The target, a DUF2007 domain-containing protein from Gammaproteobacteria: MKKVFTHQNSLIVGNARNLLQEQGIATELRNEFASSAMGETAPLETWPELWVGDADYARAREILNTALVAADAADWTCGSCGETNGGAFECCWHCEAPRPGA

The starting design, an 81-residue minibinder: SRLKIFEKLSKRFIELAKEYGKAKSPKIEKKLRIISDNIGKLFIGGKLFNPLMKILESSKPDEEKYKEIEKIFSEMMKALQ

Structure prediction before any mutation:
Amino acid sequence: MKKVFTHQNSLIVGNARNLLQEQGIATELRNEFASSAMGETAPLETWPELWVGDADYARAREILNTALVAADAADWTCGSCGETNGGAFECCWHCEAPRPGA
Amino acid sequence: SRLKIFEKLSKRFIELAKEYGKAKSPKIEKKLRIISDNIGKLFIGGKLFNPLMKILESSKPDEEKYKEIEKIFSEMMKALQ
Repeated sequence: MKKVFTHQNSLIVGNARNLLQEQGIATELRNEFASSAMGETAPLETWPELWVGDADYARAREILNTALVAADAADWTCGSCGETNGGAFECCWHCEAPRPGA
Repeated sequence: SRLKIFEKLSKRFIELAKEYGKAKSPKIEKKLRIISDNIGKLFIGGKLFNPLMKILESSKPDEEKYKEIEKIFSEMMKALQ
């Protein structure tokens, strides 16, 4: 097993797990209780970790890298309401108008 | 940019969540889905609707739900810095 992803926020790690599971990659989530109510004794510096089998590592890395590149796409401005949207948004977050030119 | 966009979306999500707690409706639920999934696209392109809705649909008092979500968003905001 190899660690393919970690983040301090468990929702972000959960999103990465969902992406890999959609592609048929078996995953193991470790330290998933880092943000849980395990009480006051939970390690403060322990982050949830996503692990995959060695055979799946390269494919899993490529899937996650593709998603990270999409998140870095240039911002766009909604023509209907003027709000700024992230480059990976398919519709305006404020008024739901579709992304121009797509 | 992503930090400023995140701040706007997280504030909007909380506003919609409070409306949802007052009167659950398909229109508000659709808006919650759009905003939460767009928040996820600021990080790794995942969908945050189901995890966040589990908190909103829990048996906790409404104020505890909103505080829990605000804490999660605060931690996510640190990841954009």

The site has two patches. One is largely helical, with target residues L11, I12, A16 and L68, along with strand residue F5, offering nonpolar surface near the amides of N9 and N15. The other centers on the aromatic loop residues F89 and W93, with acidic E83, E90 and E96 nearby. The binder has four helices. Helices 1 and 2 cover the aromatic patch, while the end of helix 2, the following loop and helices 3 and 4 meet the helical one.

All structures here are computed, and every verdict on binding is a prediction drawn from a modeled interface. Each candidate is compared with the parent, the best design so far, and mutations are always in the binder.

The first candidate, L9F/I44L, is predicted to be deleterious. In the parent, L9 on helix 1 lies against target F89 and W93, and loop residue I44 against target F5, A16 and L68. The candidate cannot be placed reliably on the target. A bulkier ring at 9 or altered branching at 44 could disturb the fit, but the pair does not separate them.

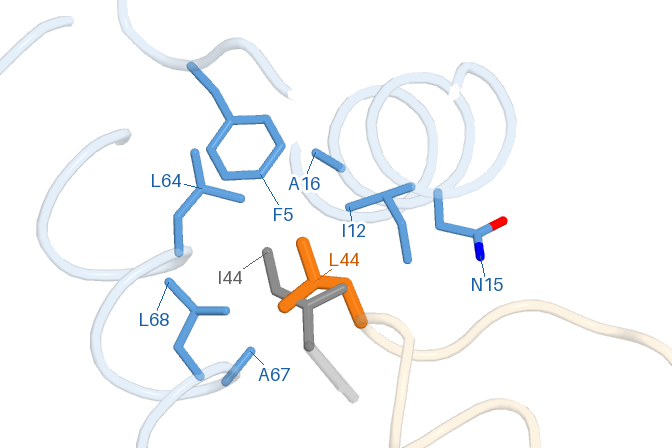
I44L near target F5, A16 and L68, with the old side chain in gray, the new in orange and target residues in blue. Here and below, any dashes link polar atoms that lie close in one sampled model; the discussion ignores those that don't recur across predictions.

R2P/L42A is also less likely to bind, by the model. R2 forms a salt bridge with target D72, and L42 on helix 2 rests on target F89. Proline removes the charge and alanine most of the hydrophobic side chain. Either loss might explain why no dependable complex emerges.

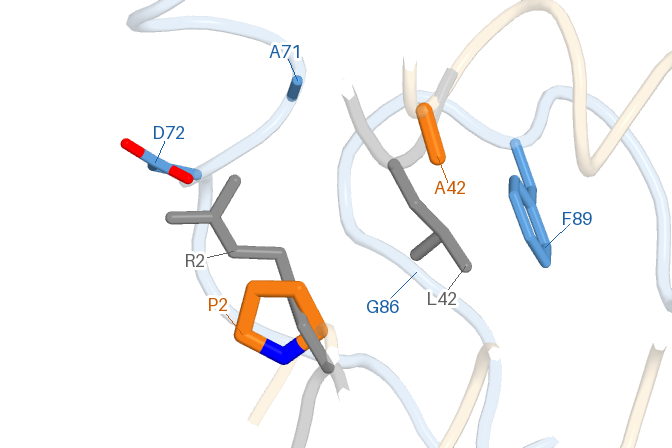
L42A and R2P, with target A71, D72, G86 and F89.

L48S is predicted to be beneficial and becomes the parent. The loop leucine only grazes target L11 and N15, and serine is just as peripheral, near N15 and N18. Nearby, however, binder G45 gains a main-chain hydrogen bond with target A67. A small polar residue may let the loop settle more favorably.

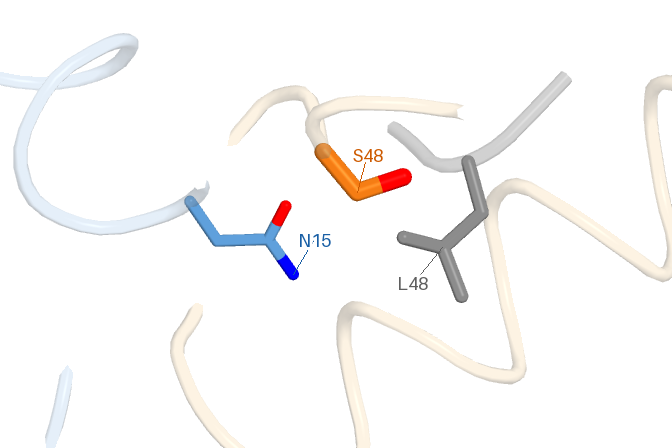
L48S beside target N15, with the old binder laid onto the new pose.

The prediction for L9M/P51F is neutral, so the parent stays. Flexible methionine keeps the leucine's contacts with target F89 and W93. P51 on helix 3 touches target L11, whereas phenylalanine finds no lasting partner, suggesting that this contact is dispensable here.

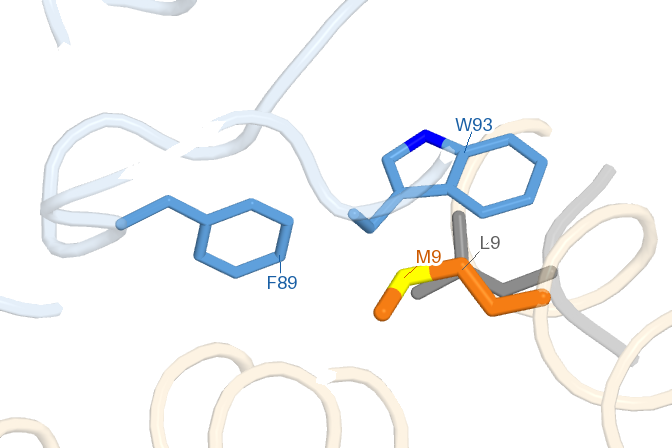
L9M against target F89 and W93.

R2K/I44L is more likely to bind, by the model, and both mutations are carried forward. In this parent R2 only brushes target A71 and D72, whereas lysine hydrogen-bonds to the A71 backbone and forms a salt bridge with D72. L44 keeps the isoleucine's contacts with target N15, A16, A67 and L68 and adds F5 and L19. Either mutation could supply the gain. Leucine is evidently acceptable at 44, which makes L9F the likelier liability in the first candidate.

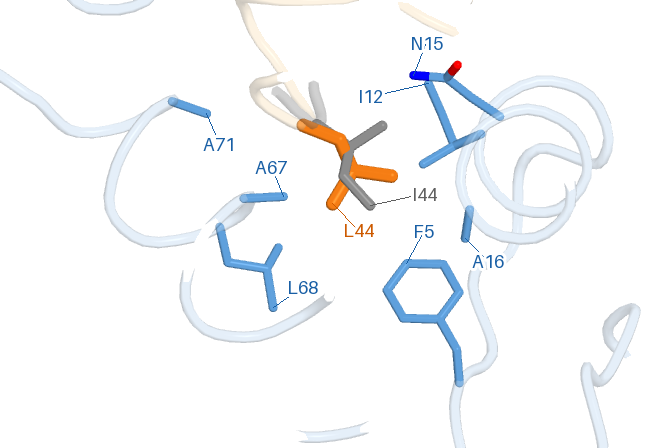
I44L among target F5, I12, N15, A16, A67, L68 and A71.

K2N/K30A is predicted to be strongly deleterious. Short, uncharged asparagine gives up the bonds to target A71 and D72, and alanine on helix 2 loses the salt bridge from K30 to target E96. The binder's G45 hydrogen bond also disappears, and new contacts elsewhere do not compensate. Removing two positive charges that face acidic partners is a plausible cause.

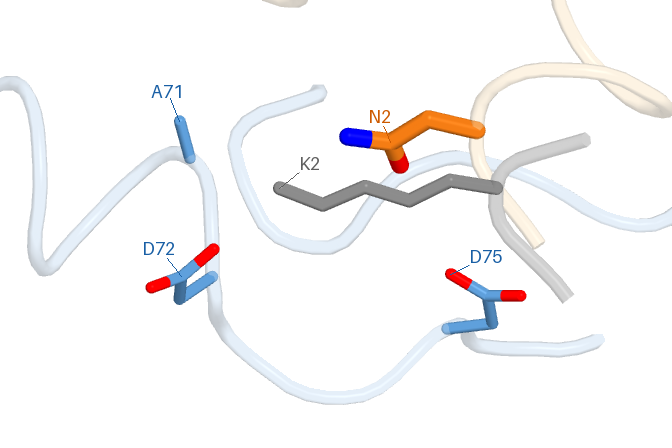
K2N near target A71, D72 and D75.

K8R/E75M makes binding less likely, by the model. Arginine on helix 1 preserves the lysine's salt bridge with target E83 and its contact with W93. On helix 4, E75 lies at the fringe of target N9, while methionine makes a backbone hydrogen bond to N9 and touches L11. The local contacts do not explain the decline, though binder I34 loses target C91 and the G45 bond to A67 breaks.

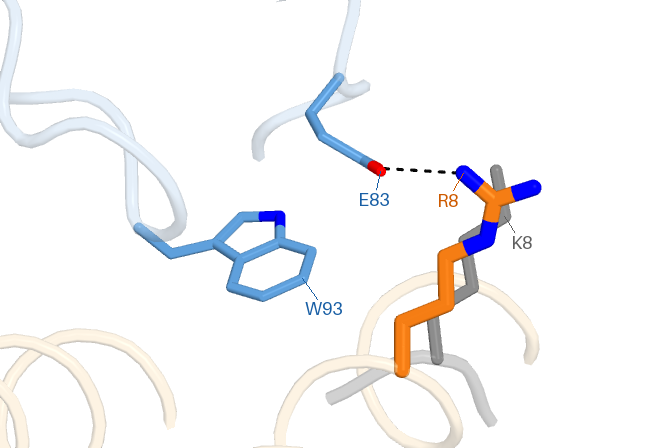
K8R with target E83 and W93.

With G40T/I72S, the predicted effect is strongly beneficial, and the pair passes into the parent. Threonine on helix 2 lies against target N15, which glycine scarcely reaches. On helix 4, serine trades the isoleucine's contact with target L11 for backbone and side-chain hydrogen bonds to N9, a natural partner for a small hydroxyl. Binder F43 also gains target H7, and K47 gains a backbone hydrogen bond to N15 and a salt bridge with E22. The improvement spreads across the helical patch and cannot be assigned to either mutation alone.

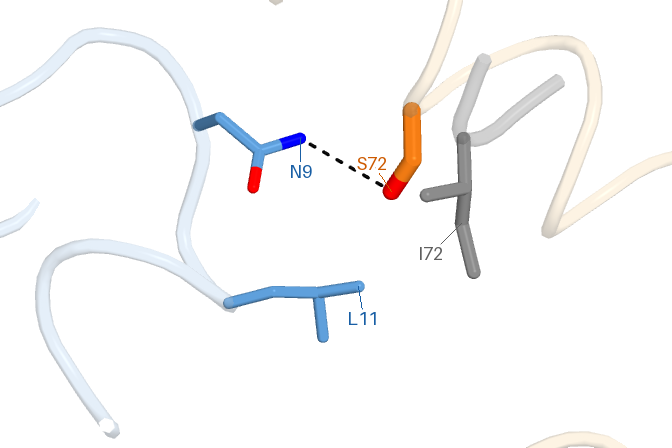
I72S beside target N9 and L11.

I55E/E75N is much less likely to bind, by the model. Position 55 on helix 3 is marginal to target L11 in both designs. E75 now touches target Q8 and hydrogen-bonds to N9, and asparagine keeps both partners while adding a bond to the N9 backbone. Farther away, binder F43 loses H7, L44 loses I12 and K47 loses N15. Glutamate in place of a hydrophobic residue may unsettle the binder's own packing, though the shorter side chain at 75 could also shift the pose.

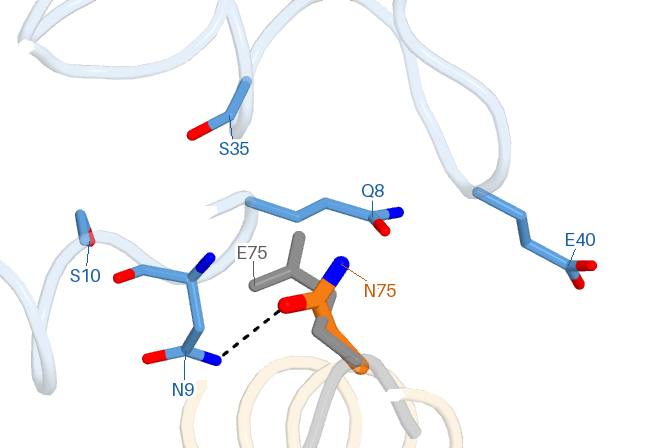
E75N with target Q8, N9, S10, S35 and E40.

I5L is predicted to be neutral and is not retained. Isoleucine on helix 1 meets target T84, N85 and F89. Leucine keeps N85 and F89 but loses T84, and binder I34 slips away from C91. The position seems to tolerate a change in aliphatic shape.

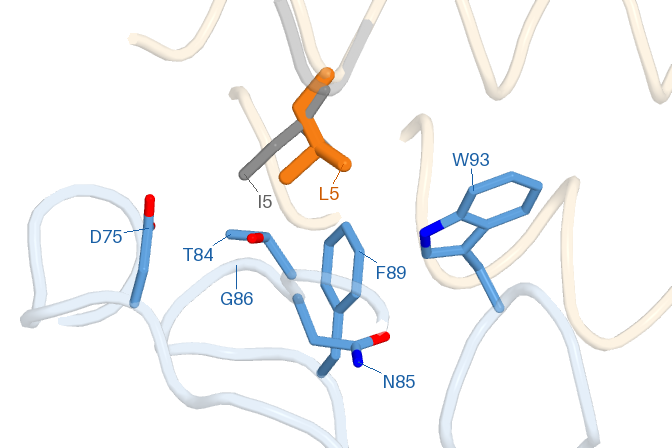
I5L near target T84, N85 and F89.

K8R/F49W leaves the likelihood of binding about the same, by the model, and the parent stands. Arginine again reproduces the contacts with target E83 and W93, which points toward E75M in the earlier decline. In the loop, tryptophan keeps the phenylalanine's backbone hydrogen bond to target N15 and its contacts with N18 and L19, and spreads over N15 and E22. The larger ring brings no evident benefit along this mostly polar edge.

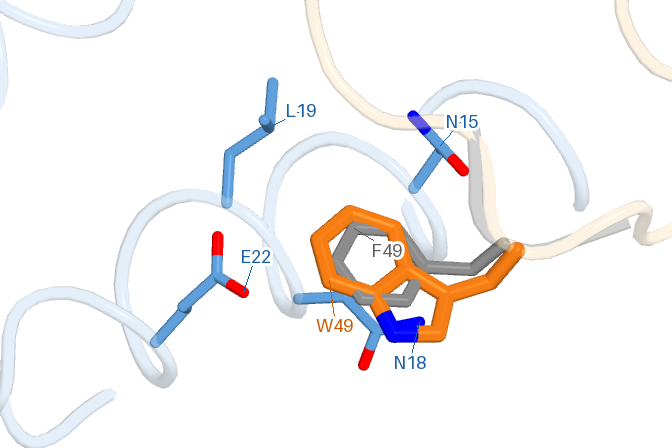
F49W with target N15, N18, L19 and E22.

K47S is predicted to be deleterious. The loop lysine has a salt bridge with target E22 and a backbone hydrogen bond to N15, while serine has only a contact with L19. Binder F49 also loses its bond to N15, and L44 its contact with I12. As a single mutation, this suggests that the long, charged side chain helps hold the whole loop in register.

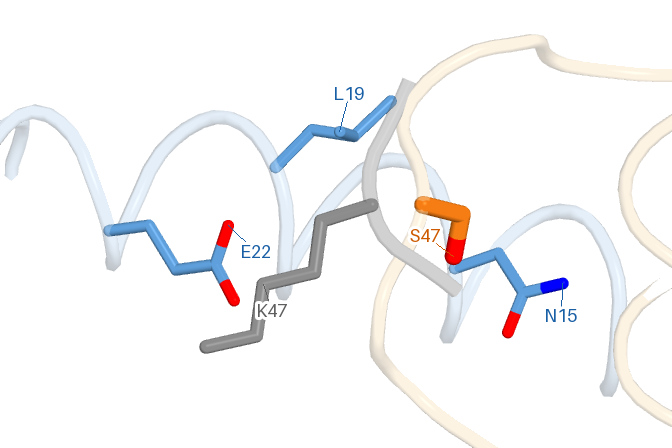
K47S near target N15, L19 and E22.

By the model, L44Y/P51M is less likely to bind. Tyrosine keeps most of the leucine's partners, exchanges target N15 for L19 and hydrogen-bonds to the I12 backbone. Methionine extends the proline's L11 contact to G14 and N15. Yet binder F43 loses H7, K47 loses N15 and K2 sits less closely against D72. The larger side chains may win local contacts at the expense of the overall fit.

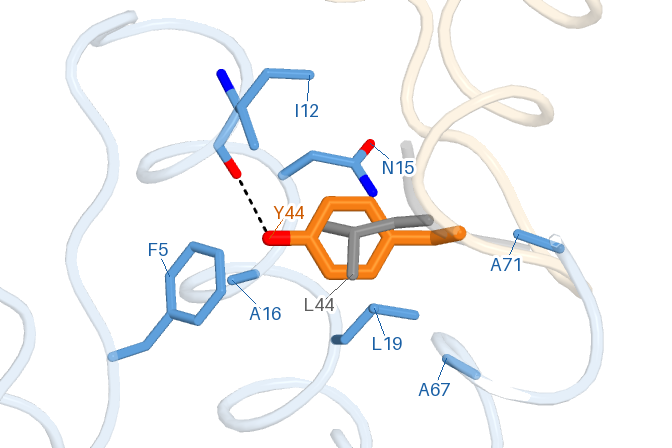
L44Y among target F5, I12, N15, A16, L19, A67 and A71.

For I5V/K41L the prediction is neutral, and neither is kept. Valine retains target T84 and F89 but loses N85. On helix 2, leucine keeps the lysine's contacts with target A88 and F89 while giving up its salt bridge with E90. That charge pair appears to be expendable.

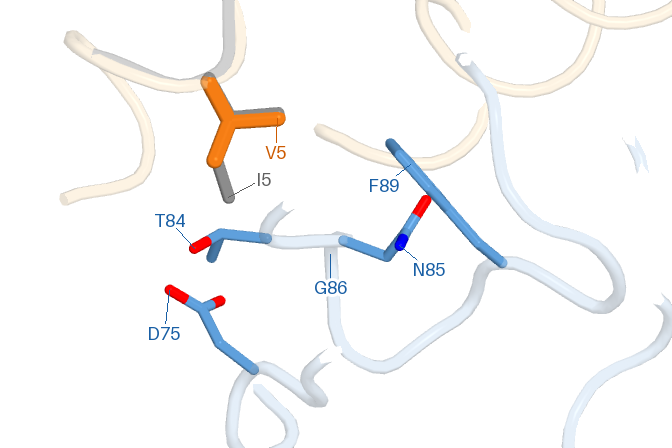
I5V near target T84, N85 and F89.

K41F/M53Y is predicted to be beneficial and becomes the new parent. Phenylalanine also forgoes target E90 and rests on A88 and F89, where a broad ring may suit the nonpolar surface. Neither methionine nor tyrosine at 53, on helix 3, makes a sustained target contact, though binder K47 now lies more closely against E22. An indirect contribution from Y53 cannot be excluded.

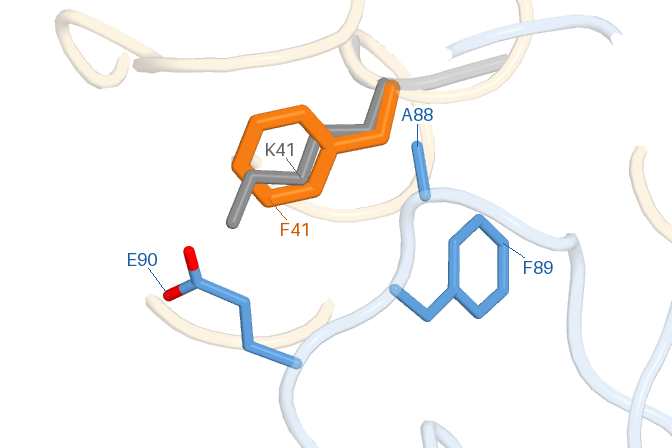
K41F with target A88, F89 and E90.

I34V/L52Y lowers the likelihood of binding, by the model. Shortening I34 on helix 2 preserves the contact with target E96 but loses C91. Tyrosine on helix 3 meets target L11 as leucine does, while binder E75 loosens against N9. The cost could come from lost coverage at 34 or added bulk at 52.

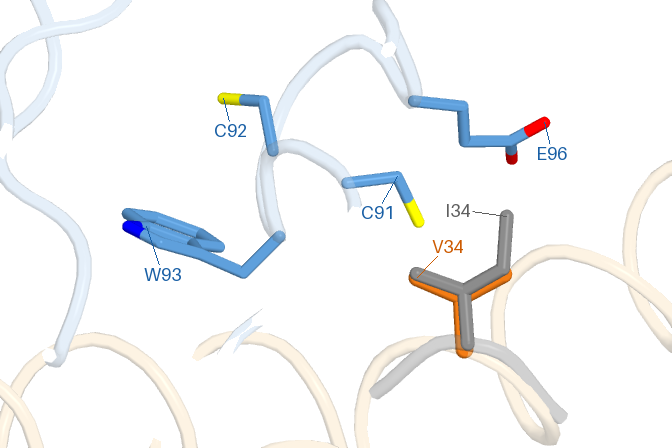
I34V near target C91, C92, W93 and E96.

K30L/F43E is predicted to be strongly deleterious. Leucine cannot replace the salt bridge from K30 to target E96, and glutamate puts a charge where F43, at the end of helix 2, covers target H7 and I12. The model finds no convincing way to dock the candidate. Burying a carboxylate against isoleucine should be costly, but both mutations remove a useful-looking interaction.

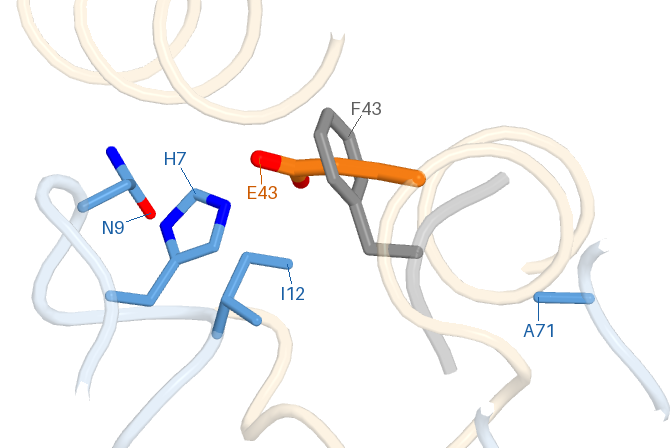
F43E near target H7, N9, I12 and A71, with the variant laid onto the earlier design's pose.

E75Y/M76R is far less likely to bind, by the model, and its position on the target is likewise uncertain. In the parent, E75 touches target Q8 and hydrogen-bonds to N9, while M76 lies against N9 and I12. A bulky ring may crowd the polar contact, and arginine would bring a charge to the nonpolar I12.

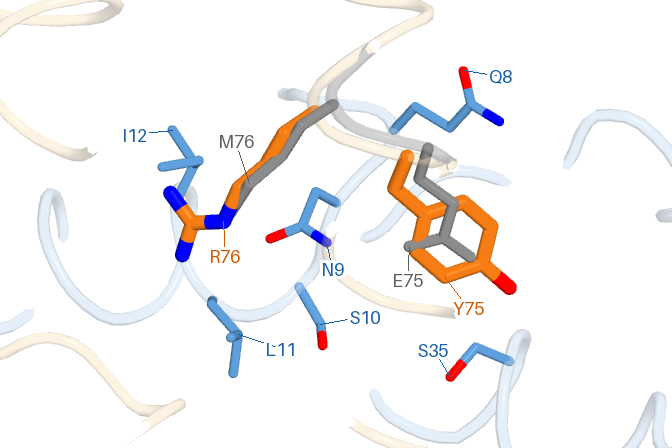
E75Y and M76R near target Q8, N9, L11 and I12, with the variant laid onto the earlier design's pose.

The best design overall carries R2K/G40T/K41F/I44L/L48S/M53Y/I72S. By the model, it is far more likely to bind than the starting design, and its interface is predicted with confidence.

Its sequence: SKLKIFEKLSKRFIELAKEYGKAKSPKIEKKLRIISDNITFLFLGGKSFNPLYKILESSKPDEEKYKEIEKSFSEMMKALQ

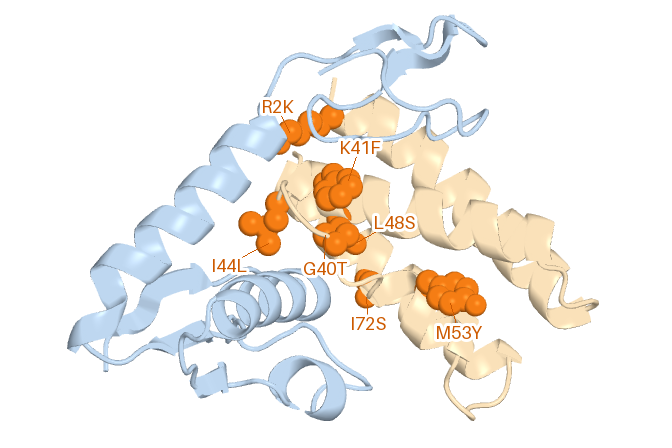
The final complex, with the target in pale blue, the binder in pale orange and side chains that differ from the start as orange spheres.

For this target, the predictions favor hydrophobic coverage of both patches, bordered by polar contacts. Target F89 and W93 are served by aliphatic residues at binder positions 5, 9 and 42, with some latitude in shape, and by phenylalanine at 41, while I34 reaches C91. The helical patch suits F43 and M76 against target I12, and leucine at 44 among F5, A16 and L68. Around these, the favored designs have lysine at 2, 30 and 47 facing target D72, E96 and E22, and either lysine or arginine at 8 facing E83. They also have threonine at 40 against N15, serine at 48 in the loop, and S72 and E75 bonded to N9.

The predictions argue against stripping the lysines at 2, 30 and 47, placing charges beside target I12, or introducing aromatic bulk at 9, 44, 52 or 75, although only K47 was tested alone. Extra contacts at a mutated residue are a poor guide when the binder loop spanning positions 44 to 49 loses its hold on the target.